The starting design is a 90-residue, three-helix minibinder set against a Bacillota transposase/invertase of the TIGR01784 family.

The target, possibly one domain of the full protein: MEEIAMSEPAIRKALTAEEIFLKQDKERYLYEMREKALLDHVSAIEGAKEEGIAEGITKGIAEGKAQANNEIALKLLEMKLPLSDIVKATGLTEEEIRKLH

The starting binder: SNEELEKIITDNTNQAKALADVLQRHLENDPDPTDAERRWIKKVIKKYLELRDKIDAQSAKGPPDLILMLRIVLQYIPDVMSALKEHNAQ

Predicted structure:
């Protein structure tokens, strides 16, 4: 079944170009340009977060850090570090680490 | 406030040191880390040493730029996570 059911004429034109792209590198360039635009957008979001720091941003920093600490703790658990070391390294409590796995 | 900024800077610097210390000890005591784990650990320790040097340089100035120091310490976690993503792709 063809994915023409996408509702926009521009998308339909892109699907036709995709068929041609299977023989050429044109769509790879378009994907790479879109990826660069997304990375630029992420960088702008990170910059705005930094600009908000002086305005009482403790909650935003704590939330972002908590997610990263969860991922670091999972990695340290995989490496089989003692729980006490994971607590020290991440600032998470033993109960918080237990909830992760 | 400046007191809150200083606390965030100190807490993040202390956490970065704790992670680096824990990983350094693990690297010294684990007889068989994978090459990928070894590379991640070394990168995290290197990033902490860079963070420490940048913070020390700011603290040596009078007066220190607290916003710059905050940006420096907040960049550490993204750097660690970027290195972890690179490690997981190996």

Every structure and binding outcome here is computed, with nothing measured.

The binder sits against a mostly helical surface. From its helix 1, N12 hydrogen-bonds to target K65 and Q15 to K65 and N69, while L19, V22 and H26 cover a largely nonpolar patch around target I72, M79, L81 and A89. Binder R25 forms a salt bridge with target D85. Helix 2 sets W40 against target K75, L76 and M79, and helix 3 runs along the target from I61 to K75. All swaps are in the binder, each made on the best so far, called the working design.

The first design is E37W, replacing a helix 2 glutamate that grazes target K75 and M79. It ranks lower than the start. The binder can no longer be placed reliably, perhaps because a bulky ring suits the neighborhood of K75 less than an acid does.

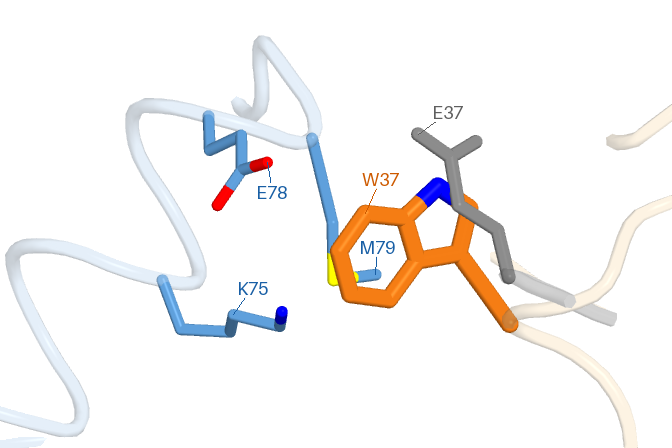
E37W beside target K75, E78 and M79, with the old side chain gray, the new one orange and target residues blue. In every panel, a dashed line is a polar contact in that particular model; the text follows the consensus of the predictions, so the two can differ.

I8L changes a helix 1 residue in light contact with target T58 and I61. The design ranks about the same and is set aside. The binder moves and L8 finds no lasting partner, suggesting that the original contact contributes little.

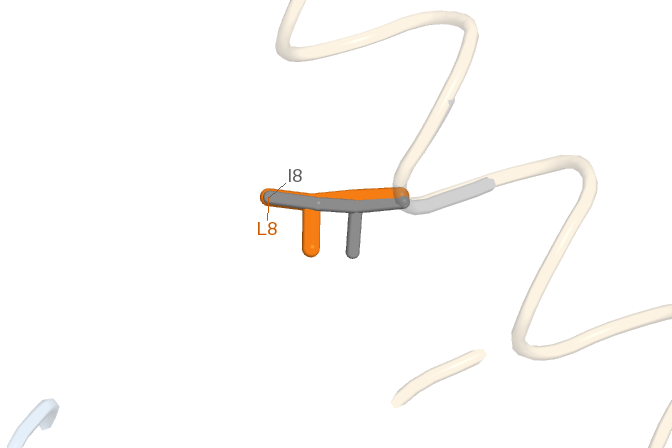
I8L, with the old binder laid onto the new pose and no target residue near enough to draw.

E4N and L84W come together. E4 in helix 1 has no regular target contact, while L84 in helix 3 rests on target K75. Predicted affinity increases, and this becomes the working design. W84 stays on K75 as the binder resettles, bringing L19 to target L76 and I77 to target A68 and I72 while some other contacts lapse. Neither swap can take the credit alone.

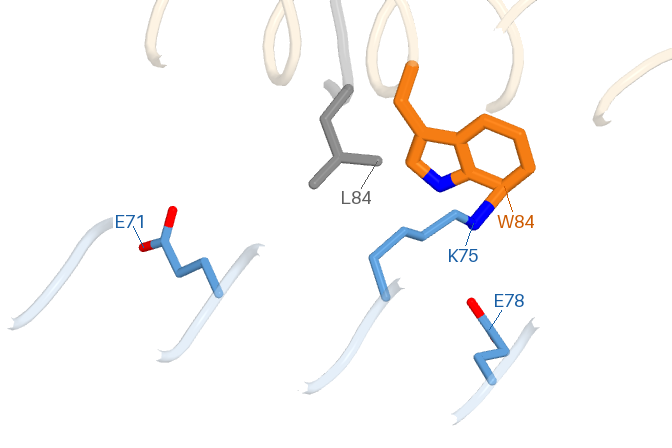
L84W with target E71, K75 and E78.

N12Y replaces a helix 1 asparagine that now only brushes target K65. Predicted binding is essentially unchanged, so N12 stays. The tyrosine lies against target I61 and K65, but that gain may be offset as Q15 loses its bond to the target A89 backbone and I77 leaves target I72.

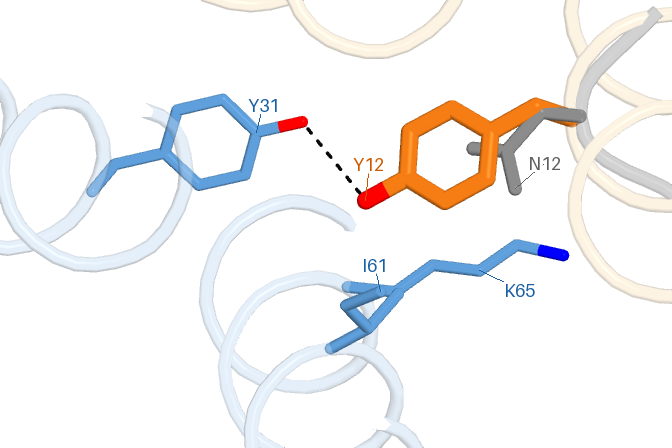
N12Y near target Y31, I61 and K65, with the old binder laid onto the new pose.

L23A shortens a helix 1 leucine at the fringe of target L76, M79 and L81. It scores below the working design. No dependable placement emerges, so the leucine may support the binder's helices or neighboring side chains more than its faint contacts suggest.

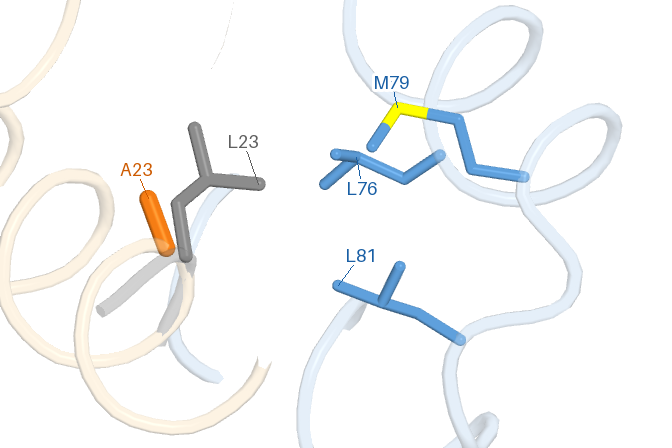
L23A laid onto the earlier pose, near target L76, M79 and L81.

L5D alters an early helix 1 position with no persistent target contact. Predicted binding is stronger, and the swap is kept. D5 has no partner either, but the binder repositions: Q15 gains a bond to the target T90 backbone, and W40 trades target M79 for I72. The effect looks indirect, possibly because aspartate is favorable near a helix's amino end.

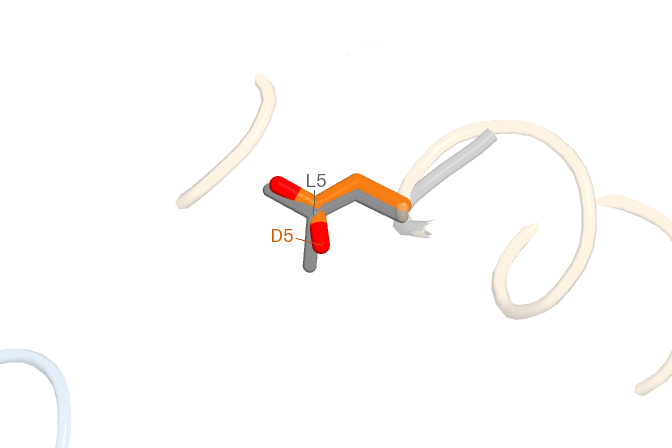
L5D, with the old binder laid onto the new pose and no target residue in drawing range.

L19K, R25I and L70E replace, respectively, a leucine on target A89, the arginine paired with target D85 and a helix 3 leucine skimming target T58. The design ranks far lower. Its position on the target is uncertain. Putting charges where leucines face the target is a plausible cause, though the lost salt bridge may also matter.

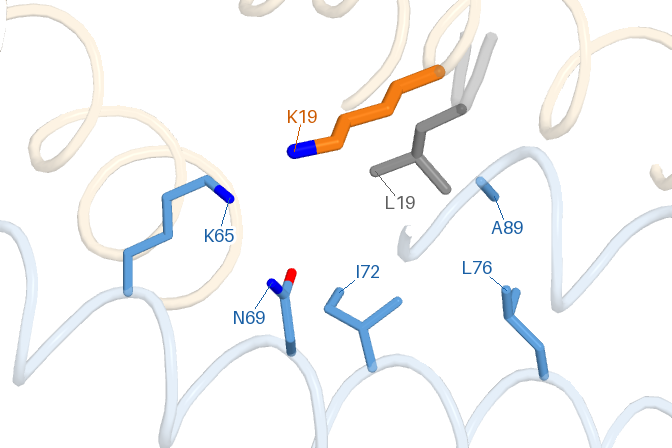
L19K laid onto the earlier pose, among target K65, N69, I72, L76 and A89.

L19F changes only the helix 1 leucine on target A89. Predicted affinity decreases. The ring reaches target I72 as well as A89, but Q15 no longer nestles against target T90, and V22 slips from target L81 to A89. Phenylalanine may be bulky enough to disturb its neighbors.

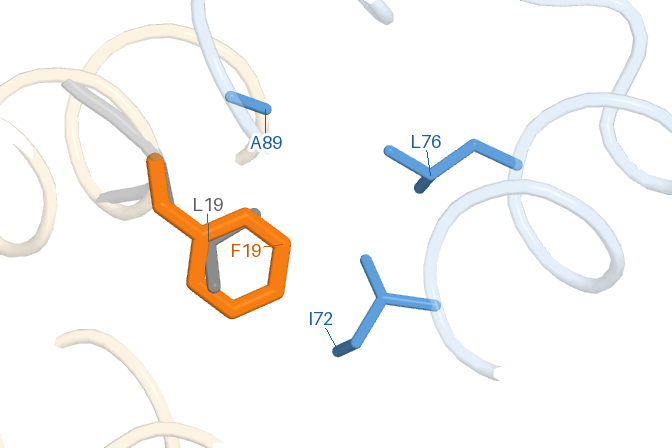
L19F with target I72, L76 and A89, the old binder laid onto the new pose.

N12D and V22I alter helix 1, where N12 hydrogen-bonds to target K65 and V22 lies on target L81 and D85. The design scores about level and is not kept. D12 scarcely reaches K65 despite their opposite charges, I22 retains only D85, and Q15 loses bonds to target K65 and T90 while settling onto A89. These contacts do not explain the even result.

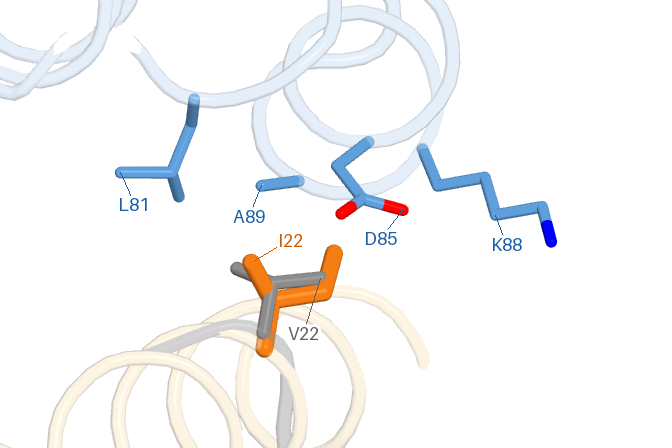
V22I with target L81, D85, K88 and A89, the old binder laid onto the new pose.

Q15K is paired with L19W. Q15 bonds to target K65, N69 and the backbone of A89 and T90, and L19 sits a turn away on A89. Predicted binding is far weaker. The complex has no trustworthy arrangement. Lysine could repel target K65 and tryptophan could crowd the patch, but their effects cannot be separated.

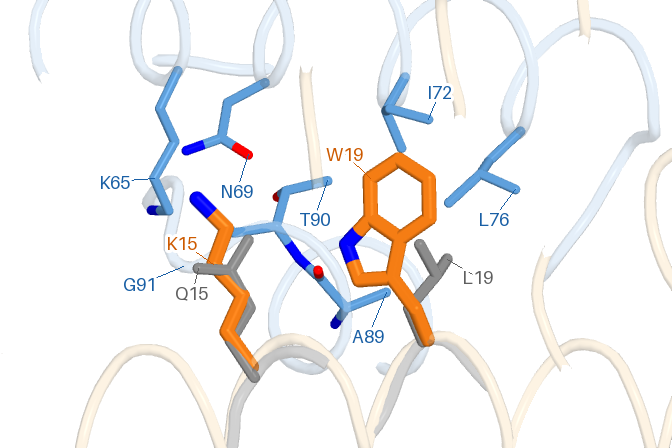
Q15K and L19W laid onto the earlier pose, near target K65, N69, I72, A89 and T90.

W84L restores the original helix 3 leucine in place of the tryptophan on target K75. It scores above the working design and replaces it. L84 keeps that contact, and in the adjusted pose E37 forms a salt bridge with K75 while W40 returns to target L76 and M79. Leucine seems to fit better in this background, which casts doubt on tryptophan's part in the earlier gain.

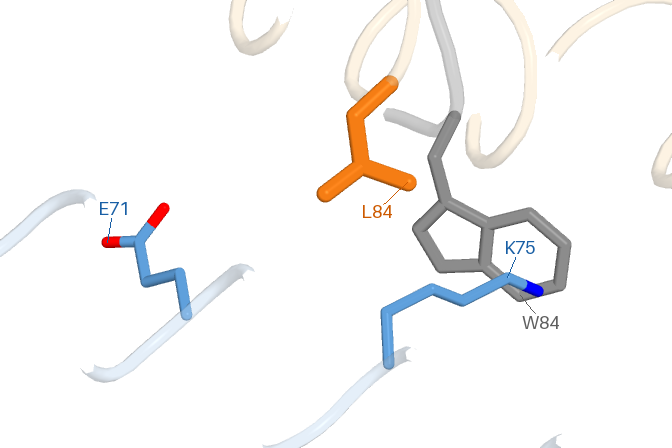
W84L beside target E71 and K75.

V22R and H26V change the helix 1 valine on target L81 and D85 and the histidine on target M79 and L81. Predicted affinity decreases sharply. The binder has no convincing placement. Arginine may be too long and polar for this spot, and valine too short to stand in for the ring.

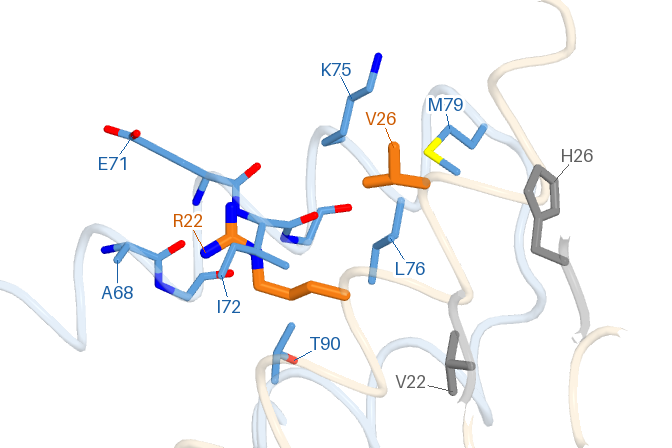
V22R and H26V laid onto the earlier pose, with target residues including I72, K75, L76 and M79.

Q15Y and V22H replace the glutamine bonded to target K65, N69 and A89 and the valine on target L81 and D85. This pair scores far below the working design. With no reliable complex to inspect, a reasonable guess is that rings fit poorly at one or both positions.

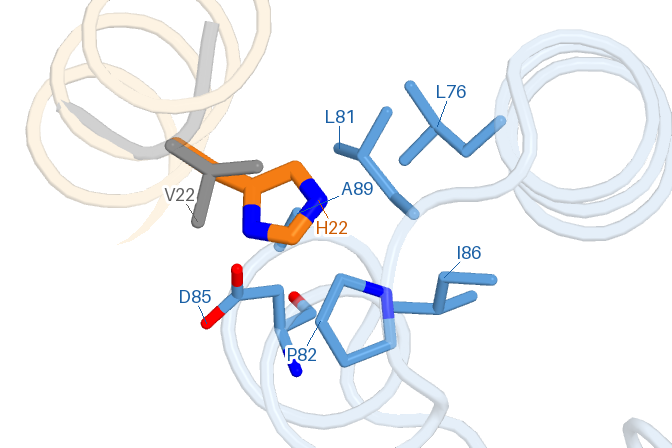
V22H laid onto the earlier pose, near target L76, L81, D85 and A89.

I41L rearranges the branching of a helix 2 side chain touching target M79. The design ranks lower. L41 still meets M79, but the binder slides, moving Q15's backbone bond from target A89 to T90 and taking V22 off target L81. Shape here may influence how helix 1 sits.

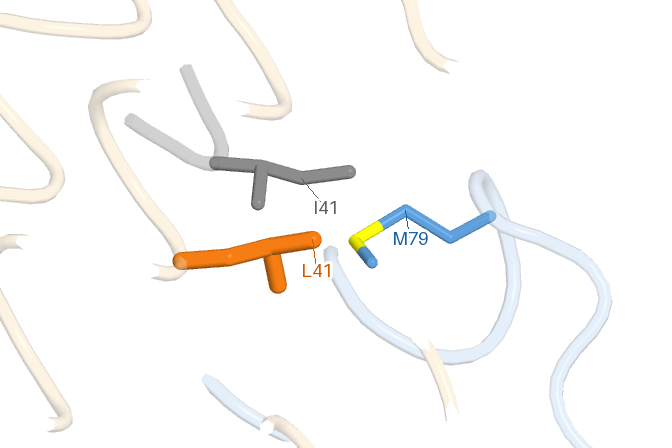
I41L beside target M79.

A18S adds a hydroxyl to a helix 1 alanine at the edge of target K88 and A89. Predicted affinity holds about steady, and A18 stays. Serine is just as peripheral, which probably explains the indifference, although the binder moves and V22 picks up target A89.

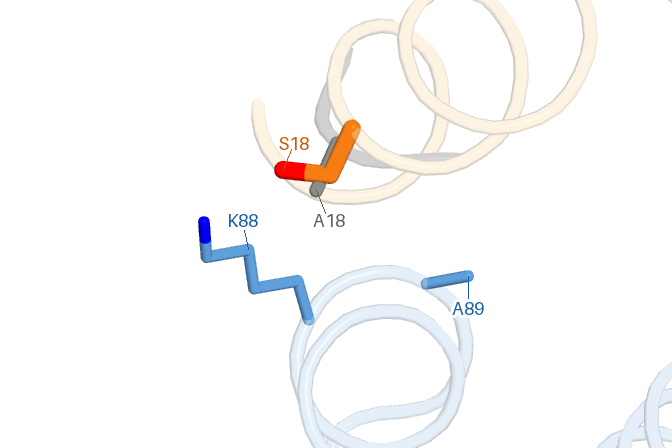
A18S beside target K88 and A89.

L19M and L74T replace the helix 1 leucine on target I72 and A89 and the helix 3 leucine on target I61. The ranking hardly changes, and neither is carried forward. M19 keeps both partners, T74 meets target I57 and I61, and V22 leaves target L81. Flexible methionine appears to be a fair substitute for leucine.

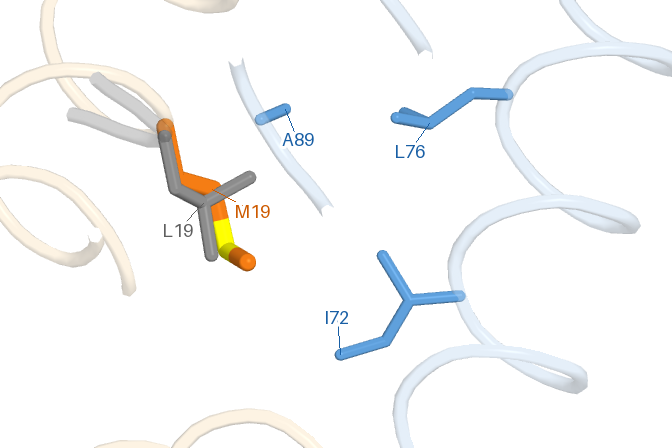
L19M with target I72, L76 and A89.

Q15E puts an acid in place of the amide bonded to target K65, N69 and the A89 backbone. Predicted binding is weaker. E15 makes a salt bridge with K65 but loses the other bonds, and E37 parts from target K75. The likely reason is that glutamine both donates and accepts hydrogen bonds, whereas charged glutamate only accepts them.

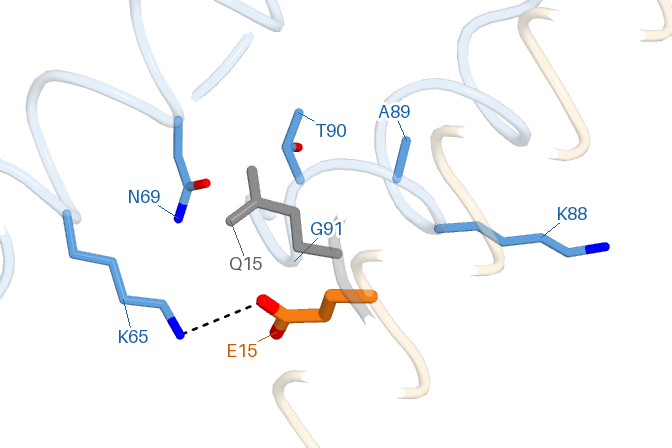
Q15E among target K65, N69, A89 and T90.

L19H and R25G replace the leucine on target I72 and A89 and the arginine that pairs with target D85 but also lies near the positive K88. The design ranks higher and becomes the working design. H19 keeps I72 and adds a hydrogen bond to target N69. G25 has no lasting contact, and V22 moves from target L81 toward K88 and A89. The new bond, relief of charge repulsion or both may outweigh the lost salt bridge.

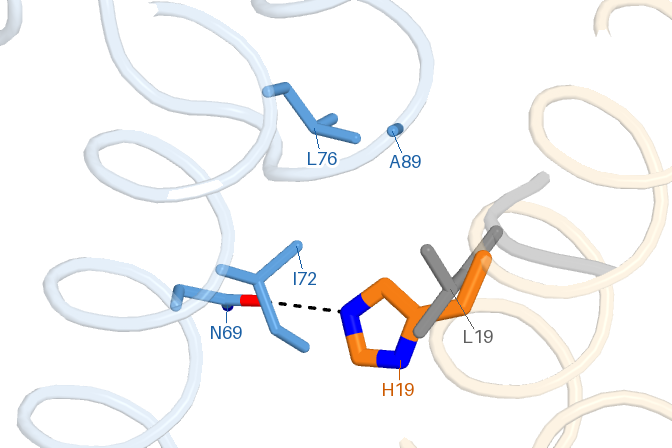
L19H with target N69, I72, L76 and A89.

I77F, P78K and H87L all fall in helix 3. I77 lies over target I61, G64 and K65, P78 has no regular partner, and H87 leans on and hydrogen-bonds to target K75. Predicted affinity increases, and all three are kept. F77 covers the same residues, K78 stays uninvolved, and L87 rests on K75 without the bond. The ring may fill the space over glycine better, and removing proline may steady the helix, but no design isolates either effect.

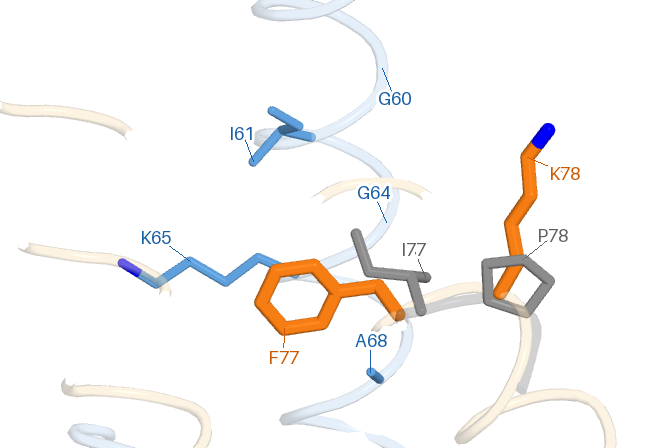
I77F and P78K with target G60, I61, G64, K65 and A68.

This design is the best overall and ranks far higher than the start, with a confidently predicted interface. It carries E4N, L5D, L19H, R25G, I77F, P78K and H87L.

Its sequence: SNENDEKIITDNTNQAKAHADVLQGHLENDPDPTDAERRWIKKVIKKYLELRDKIDAQSAKGPPDLILMLRIVLQYFKDVMSALKELNAQ

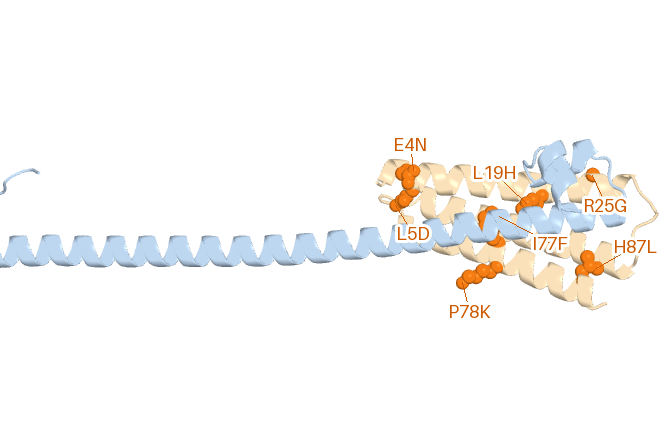
The whole final complex, with the target pale blue, the binder pale orange and side chains that differ from the start as orange spheres.

The predictions favor a long, mostly nonpolar face on binder helix 3. L70, V73, L74 and F77 surround target I61, with the ring over G64, while V80, M81, L84 and L87 follow the target from A68 to K75 and N88 hydrogen-bonds to K75. Leucine is preferred to tryptophan at 84 when that swap is made alone. On helix 2, W40 lies against target K75 and L76, and the predictions prefer glutamate to tryptophan at 37 and isoleucine to leucine at 41.

On binder helix 1, they favor glutamine at 15, bonding to target N69 and the A89 backbone, and a medium-sized, uncharged residue at 19 against target I72. The best design has histidine there, along with a compact V22 and H26 on target L81, and does without a salt bridge from position 25. L23 and D5 are favored despite little or no direct contact. The single swaps argue against an acid at 15, phenylalanine at 19 and alanine at 23. With less certainty, the combined swaps warn against lysine or tyrosine at 15, lysine or tryptophan at 19, large polar residues at 22, valine at 26 and an acid at 70.